# A minibinder for a TetR family transcriptional regulator

The target is a TetR family transcriptional regulator from Bacillaceae.

Target sequence: MSPRRPASQDLTLEMILQAAQNQFLENDYSHVSMRSIAKELGCSHGALYHHFKNKAELFYAIVEQDFRKLDLLTNQTLLEDGTKKKKLSLIFLRFIQFGLDNQSSYEIMFMYRSEEVNSLAKEVAYLSYKNFADTVGSLCEGHIRIKDIWSTFLSLHGFVSHYCGYPRVDSFADVKEVAEAHVEFLLKIYES

Starting binder: MRSRFDRFDDDDDRDSGGSWFDLFMEDFHRALFESGALFDDNFYYSPDTFFFDDNGKLYIVRR

Computed backbone of the complex, before any changes:
């Protein structure tokens, strides 16, 4: 029986999400339990269930938080000074940077496999893609085809997916020049 | 497992469902095909181009 967490260290949402994310990444979804997460945190089942009704809600919260970080980065880039072309370049490059500097998060966001949460998490992907597409579209003043934005996104995802977990790629810095060349290639779509 | 090729040696890799994001990408491609957006060079993006219905089905509509 795990000891109860001392009153001077209140359980935070961030602590719960981080512990749960680590367990989901180390185990198949079916092998992660609310009990094992509570045990790692040193808290009671009741304390954990106060935040989340079940494992699926907890998983969704992890994924939602990770996508929110990416979406905020995209939105903040739009607000920076610069030309439309520079902002597009930065949005694409920072997508790659986010993925490669946060490979654990990227894995759970885009690559985690479980039929048990697929319907719950699909909405998060839609909203994040919509944010990306709205941002890119706004920089093109409506003169970009829907299929071109989709192809751009698939290309960025493919780049990050290839390098996530790749030997000797621990961060964006390890492939920065290759990523910059890749983004420069993608920008040709936007030069009409 | 970090490489998609490493999965071919694992008995648990028989799950053909893919990641939940893979299913979203399939659904989006289906919607692009059904709307004709893949084949129309004048199908431009706007914020109202796509939406989910109450059942979570994705639609792409020309505005």
């Amino acid at each position: 029986m795990s000891p109860r967490r001392p009153a001077s260290q209140d359980l935070t949402l961030e602590m719960i999400l981080q512990a749960a994310q680590n367990q989901f990444l180390e185990n198949d979804y079916s092998h992660v339990s609310m009990r094992s997460i509570a045990k790692e945190l040193g808290c009671s089942h009741g304390a954990l269930y106060h935040h989340f009704k079940n494992k699926a809600e907890l998983f969704y919260a992890i994924v939602e938080q990770d996508f929110r970080k990416l979406d905020l980065l995209t939105n903040q880039t739009l607000l920076e000074d610069g030309t439309k072309k520079k902002k597009l370049s930065l949005i694409f490059l920072r997508f790659i940077q986010f993925g490669l500097d946060n490979q654990s998060s990227y894995e759970i966001m885009f690559m985690y496999r479980s039929e048990e949460v697929n319907s719950l998490a699909k909405e998060v992907a839609y909203l994040s893609y919509k944010n990306f597409a709205d941002t890119v579209g706004s920089l093109c003043e409506g003169h970009i085809r829907i299929k071109d934005i989709w192809s751009t996104f698939l290309s960025l995802h493919g780049f990050v997916s290839h390098y996530c977990g790749y030997p000797r790629v621990d961060s964006f810095a390890d492939v920065k020049e290759v990523a910059e060349a890749h983004v420069e290639f993608l920008l040709k779509i936007y030069e009409s | 497992m970090r490489s998609r090729f490493d999965r071919f040696d694992d008995d648990d890799d028989r799950d053909s469902g893919g990641s939940w994001f893979d299913l979203f990408m399939e659904d989006f491609h289906r919607a692009l095909f059904e709307s004709g957006a893949l084949f129309d060079d004048n199908f431009y993006y706007s914020p109202d181009t796509f939406f989910f219905d109450d059942n979570g089905k994705l639609y792409i509509v020309r505005r």

All structures and binding effects here are computed by a model rather than measured.

## The binder's second helix and nearby loops

What does R7G+G17K+F21E+L38W do to the starting design? Binder Phe21 rests against target Phe110, Ala125, Phe153 and His157, Leu38's backbone hydrogen-bonds to target Lys147, and the other two make no lasting contact.

Prediction: The candidate scores below the start. Glu21 hydrogen-bonds to target His157 but leaves the other partners. A charge probably suits this hydrophobic patch poorly, though the replacements are not tested separately.

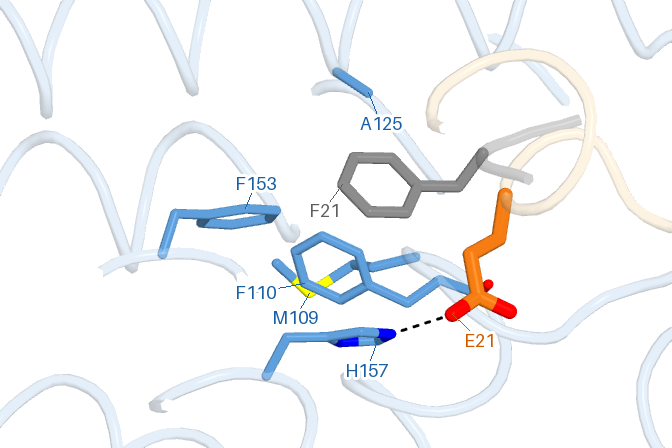
F21E near target Phe110, Phe153 and His157, with the old side chain gray, the new one orange and target residues blue. Each close-up shows one of several predicted models, with close polar atoms joined by dashes; the text counts only contacts that most of the models share.

How about S19E+F21I+F28W+F52W? Besides Phe21, this alters binder Ser19, hydrogen-bonded to target Phe110's backbone; Phe28, against target Tyr129 and Trp150; and Phe52, against target Tyr126.

Prediction: Binding is predicted to weaken. Both tryptophans find contacts, but the pose shifts, Glu19 loses the hydrogen bond and Ile21 has no steady partner. Extra bulk apparently cannot make up for those losses.

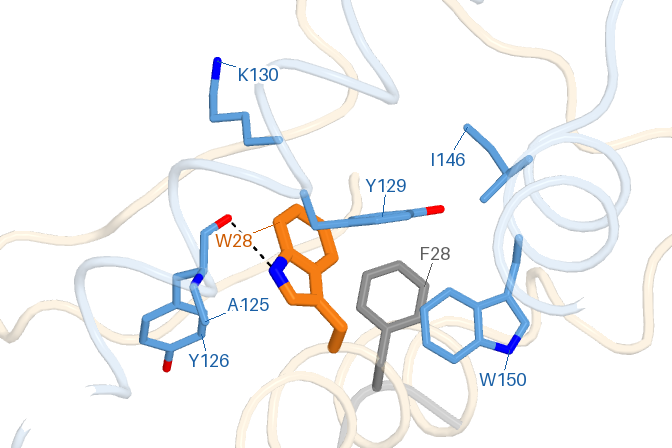
F28W beside target Tyr126, Tyr129, Lys130 and Trp150.

What follows from F39L+D41S+F50N? Binder Phe39 grazes target Lys147, Asp41 forms salt bridges with target Arg145 and Lys147, and Phe50, on the first strand, lies against target Tyr126, Tyr129 and Lys130.

Prediction: This scores below the start. Ser41 cannot form salt bridges, and the small, polar Asn50 loses the aromatic packing. Either could explain the drop.

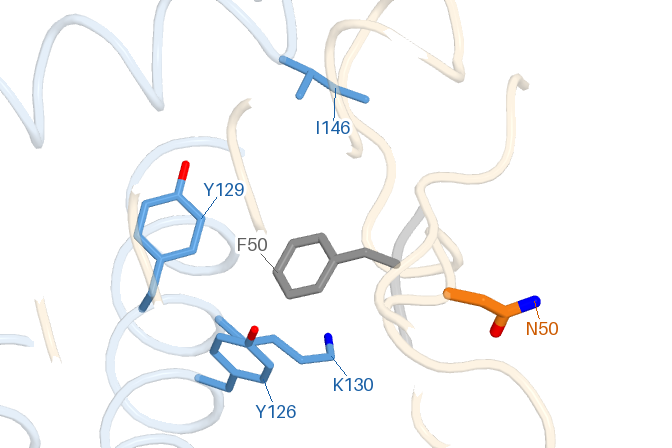
F50N with target Tyr126, Tyr129 and Lys130.

Does A37Q alone matter? Binder Ala37 sits in a loop, just brushing target Ile146 and Lys147.

Prediction: The replacement is predicted to weaken binding. Gln37 finds no stable partner, while binder Leu32 loses target Ile146 and Leu38 loses its hydrogen bond. The longer side chain may unsettle the loop.

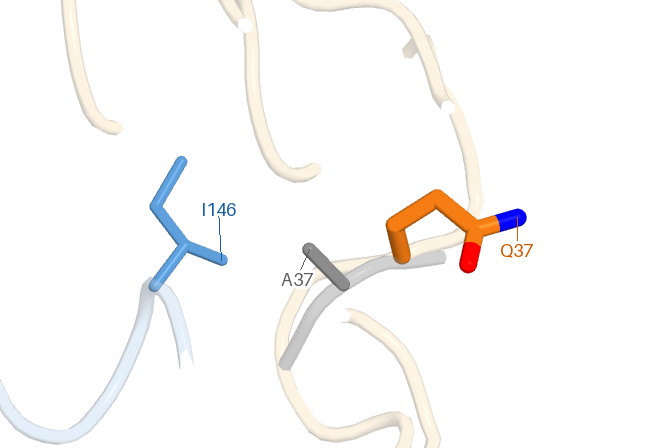
A37Q near target Ile146.

What about D15E? Binder Asp15, in a loop, lies near target Glu115, another negative charge.

Prediction: The score is essentially unchanged, so the start remains the current lead. Glu15 has no regular contact, suggesting that the nearby like charge costs little.

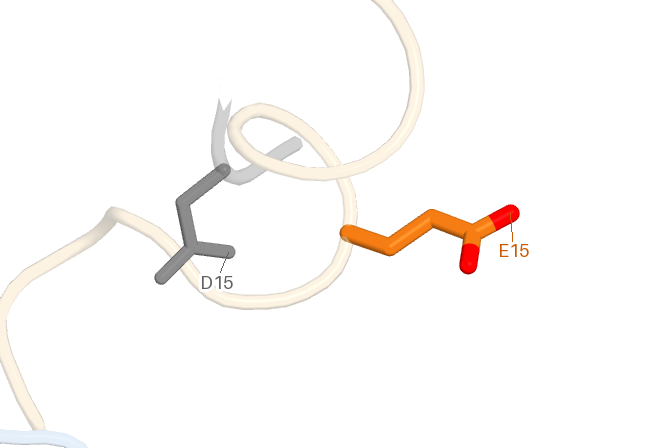
D15E, with the old binder laid onto the new pose and no target residue close enough to draw.

Where does R2I+S19A+L38A land? Binder Arg2 has no steady contact. Ser19 touches target Met111 and Arg113 besides bonding to Phe110, and Leu38 bonds to target Lys147 through its backbone.

Prediction: It scores level with the current lead and is not kept. Ala19 retains only target Met111, so the serine's bond seems dispensable. Ala38 keeps its backbone bond, which needs no particular side chain.

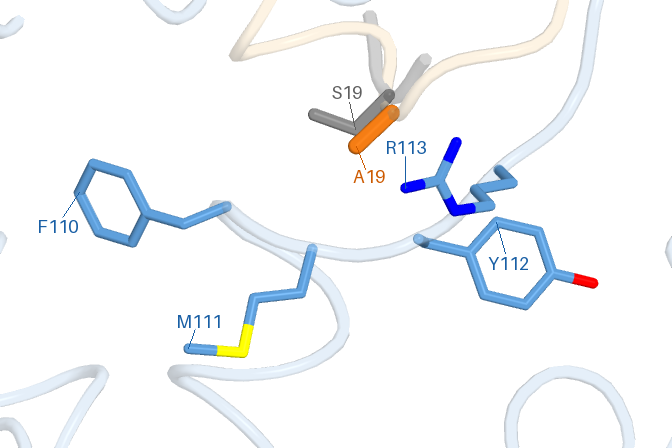
S19A beside target Phe110, Met111 and Arg113.

## The Tyr45 loop and the start of the second helix

What happens with M1F+L32V+Y45M+L58F? Binder Met1 has no fixed partner, Leu32 meets target Ile146 and Trp150, and Leu58 meets target Tyr126. Tyr45 nestles against target Ala133, Asp134, Ile146 and Ile149, hydrogen-bonding to Asp134 and the Ile144 backbone.

Prediction: The candidate scores far below the current lead, and the model cannot place it reliably. Losing Tyr45's ring and hydroxyl is a plausible cause, but no contacts are available to check.

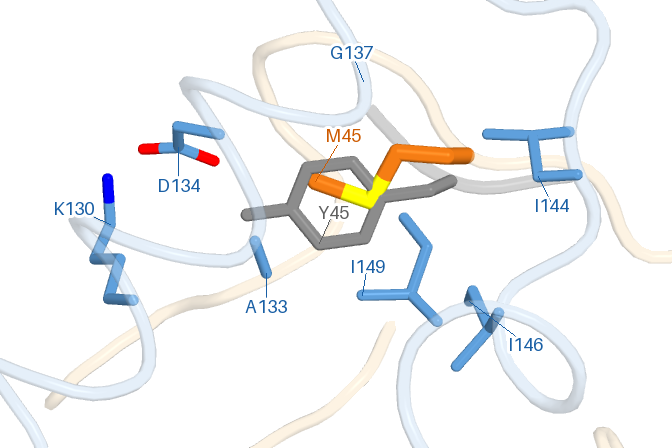
Y45M among target Ala133, Asp134, Ile146 and Ile149.

And R2L+G18L+W20P+F21W? Binder Arg2 is free, and Gly18 skims target Arg113 and Asn118. Trp20 spreads across target Val63, Phe67, Met109, Asn118, Ala121, Lys122 and Ala125, while Phe21 occupies the Phe110 and Phe153 patch.

Prediction: Binding is predicted to strengthen, and this becomes the current lead. Pro20 touches only target Val63 and Ala121. Trp21 reaches target Phe110, Tyr129, Trp150 and Phe153 and makes a backbone hydrogen bond with Met109. Proline suits the start of a helix and may let the larger ring settle, though the credit belongs to the group.

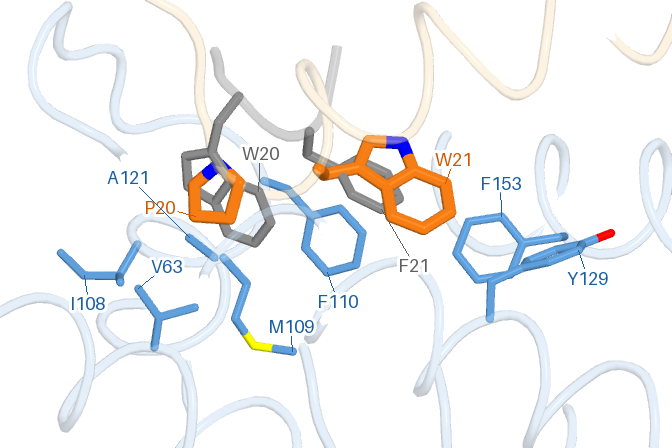
W20P and F21W with target Val63, Met109, Phe110, Tyr129 and Phe153.

How does D15A+P20R+F24L compare? Binder Asp15 grazes target Glu115, Pro20 sits on target Val63 and Ala121, and Phe24 covers target Ala125, Tyr126 and Tyr129.

Prediction: The score holds steady, and the current lead stays. Arg20 hydrogen-bonds to the backbone of target Ile108, Met109, Val117 and Leu120, and Leu24 meets target Tyr126, Trp150 and Phe153. Binder Trp21 loses Met109 and Tyr129 while finding other partners, so gains and losses may cancel.

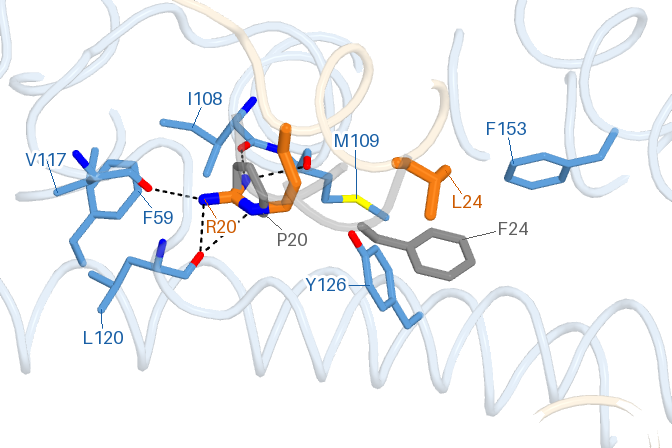
P20R and F24L near target Ile108, Met109, Val117, Tyr126 and Phe153.

What comes of L23Q+F24D+F43V? Binder Leu23 leans on target Val117 and Lys122, Phe24 covers the target's Tyr126 and Tyr129 rings, and Phe43 holds target Ile146 by packing and a backbone bond.

Prediction: Binding is predicted to weaken sharply. Val43 preserves its contacts, but Gln23 disengages and Asp24 leaves both tyrosines, despite bonding to the target backbone. Since leucine was tolerated at 24, this site probably needs a hydrophobic side chain.

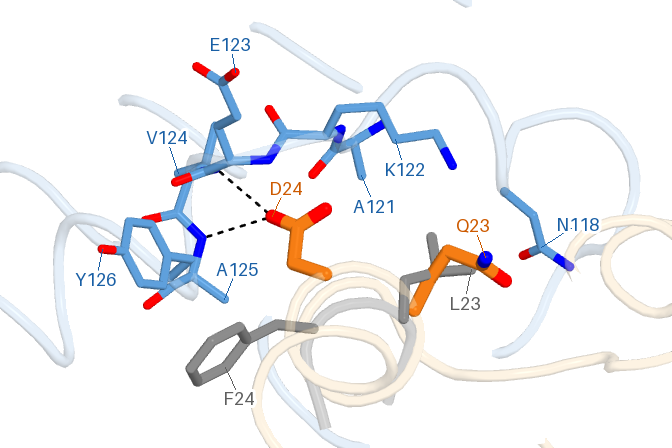
F24D and L23Q beside target Lys122, Glu123, Ala125 and Tyr126.

## The loops and strands

How does L32V+F43Y+Y44R fare? Binder Leu32 touches target Trp150, Phe43 holds target Ile146, and Tyr44 lies along target His143, Ile144 and Arg145.

Prediction: It scores below the current lead. Tyr43 behaves like the phenylalanine, but the shorter Val32 loses Trp150, and Arg44 keeps only target Arg145, a like charge. Lost packing and repulsion may both contribute.

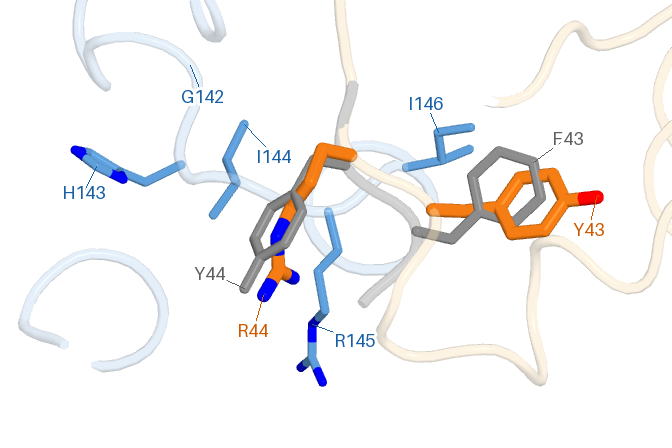
Y44R and F43Y along target His143 to Ile146.

What is the effect of S16L+L23K+L38I+F50M? Binder Ser16 brushes target Glu115, Leu23 meets target Val117 and Lys122, Leu38 meets target Lys147, and Phe50 meets target Tyr126, Tyr129 and Lys130.

Prediction: There is no clear difference, and the current lead stands. Lys23 still reaches target Lys122. Met50 keeps the phenylalanine's partners, which asparagine did not, suggesting that hydrophobic bulk matters more here than a ring.

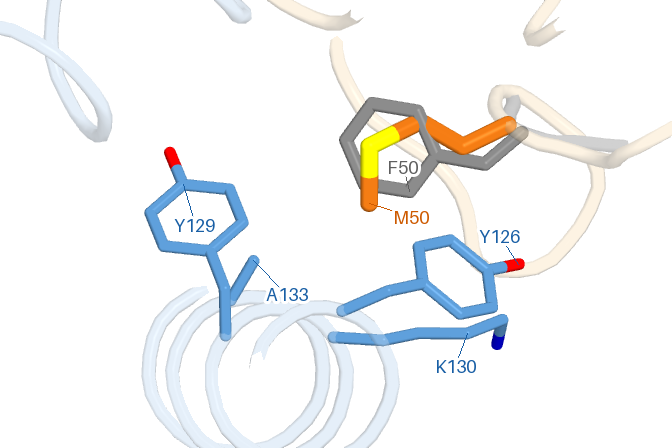
F50M against target Tyr126, Tyr129 and Lys130.

## Position 23 and the edges of the interface

What does L23F do alone? Binder Leu23 rests on target Val117 and Lys122.

Prediction: The candidate scores above the current lead and replaces it. Phe23 spans target Glu115, Asn118, Ser119 and Lys122, although binder Asp22 loses its salt bridge to target Arg113. Binder Phe5 also reaches target Asn54, Ala56 and Tyr60. The broader ring may help by covering more surface.

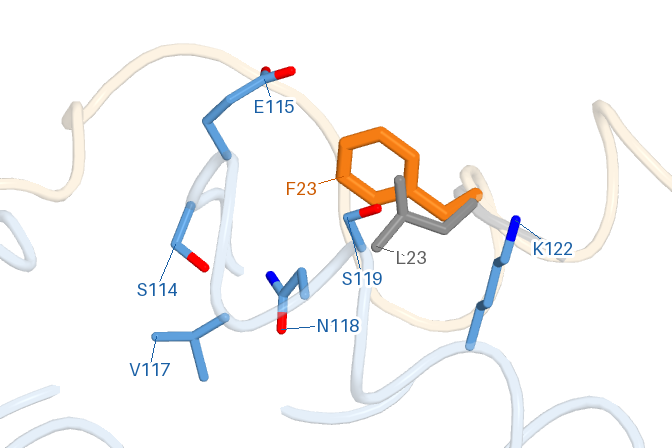
L23F near target Glu115, Asn118, Ser119 and Lys122.

What does D15E do in this setting? Binder Asp15 now lies near the like-charged target Asp28 and hydrogen-bonds to target Tyr29 and Ser30.

Prediction: Binding is predicted to stay about the same, and the replacement is dropped. Glu15 detaches and binder Phe5 loses some contacts, so this end of the chain probably contributes little.

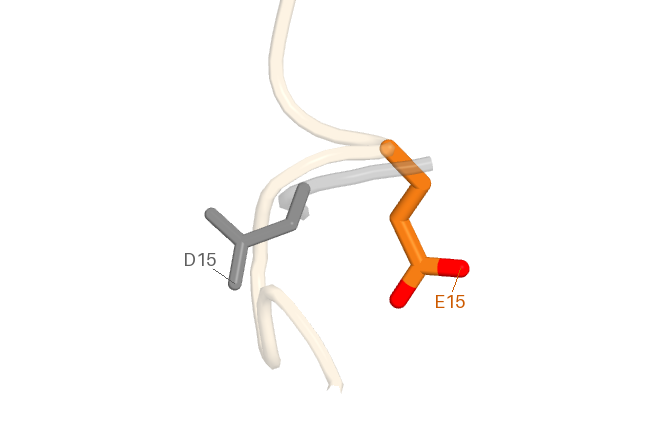
D15E, with the old binder superposed on the new pose and no target residue near enough to show.

Does D41E make a difference? Binder Asp41 pairs with target Arg145 and Lys147.

Prediction: The score barely moves, leaving the current lead in place. Glu41 keeps both salt bridges, suggesting that charge matters more than length.

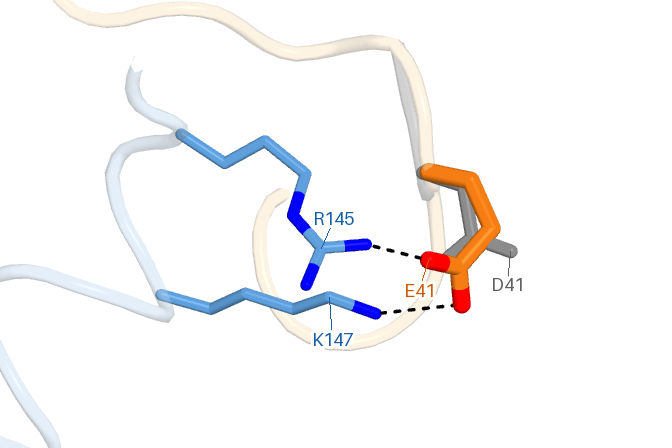
D41E with target Arg145 and Lys147.

What about D15E+F23A+F52M? Binder Asp15 contacts target Asp28 to Ser30, Phe23 covers target Glu115, Asn118, Ser119 and Lys122, and Phe52 touches target Tyr126.

Prediction: This candidate scores above the current lead and takes over. Glu15 is unengaged and Ala23 keeps only target Lys122, but Met52 reaches target Lys122, Glu123 and Tyr126. Binder Asp22 regains its salt bridge, and the backbones at 50, 52 and 56 gain hydrogen bonds. D15E alone was neutral, so the gain probably comes from the other replacements, perhaps by letting the strands sit closer.

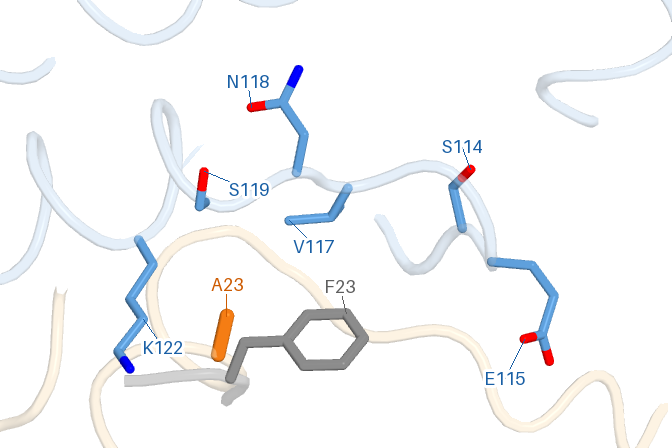
F23A beside target Glu115, Asn118, Ser119 and Lys122.

## What the target wants

That last candidate is the best overall. It carries R2L+D15E+G18L+W20P+F21W+L23A+F52M and scores far above the start, with a confidently predicted interface.

Final binder: MLSRFDRFDDDDDRESGLSPWDAFMEDFHRALFESGALFDDNFYYSPDTFFMDDNGKLYIVRR

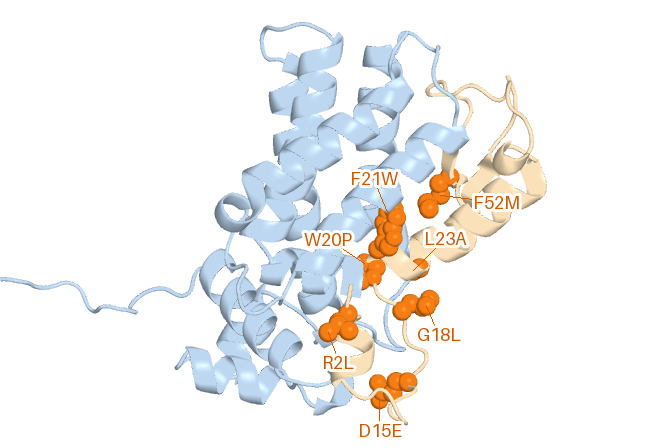
The final complex, with the target pale blue, the binder pale orange and side chains that differ from the start as orange spheres.

The predictions favor a hydrophobic helix face: a large aromatic at binder position 21 against target Phe110 and Phe153, with nonpolar residues at 24, 28 and 32 along target Tyr126, Tyr129 and Trp150. In the loop, they favor an acid at 41 for target Arg145 and Lys147, and retaining Tyr44, Tyr45 and the backbone bond at 43. On the strand, phenylalanine or methionine suits 50, and methionine at 52 appears in the best design. Positions 15, 20 and 23 accept varied side chains, depending on their neighbours.

The predictions argue against glutamine at 37 and, on evidence from grouped replacements, against acids at 21 or 24, a small polar residue at 50, a shorter side chain at 32 and a positive charge beside target Arg145.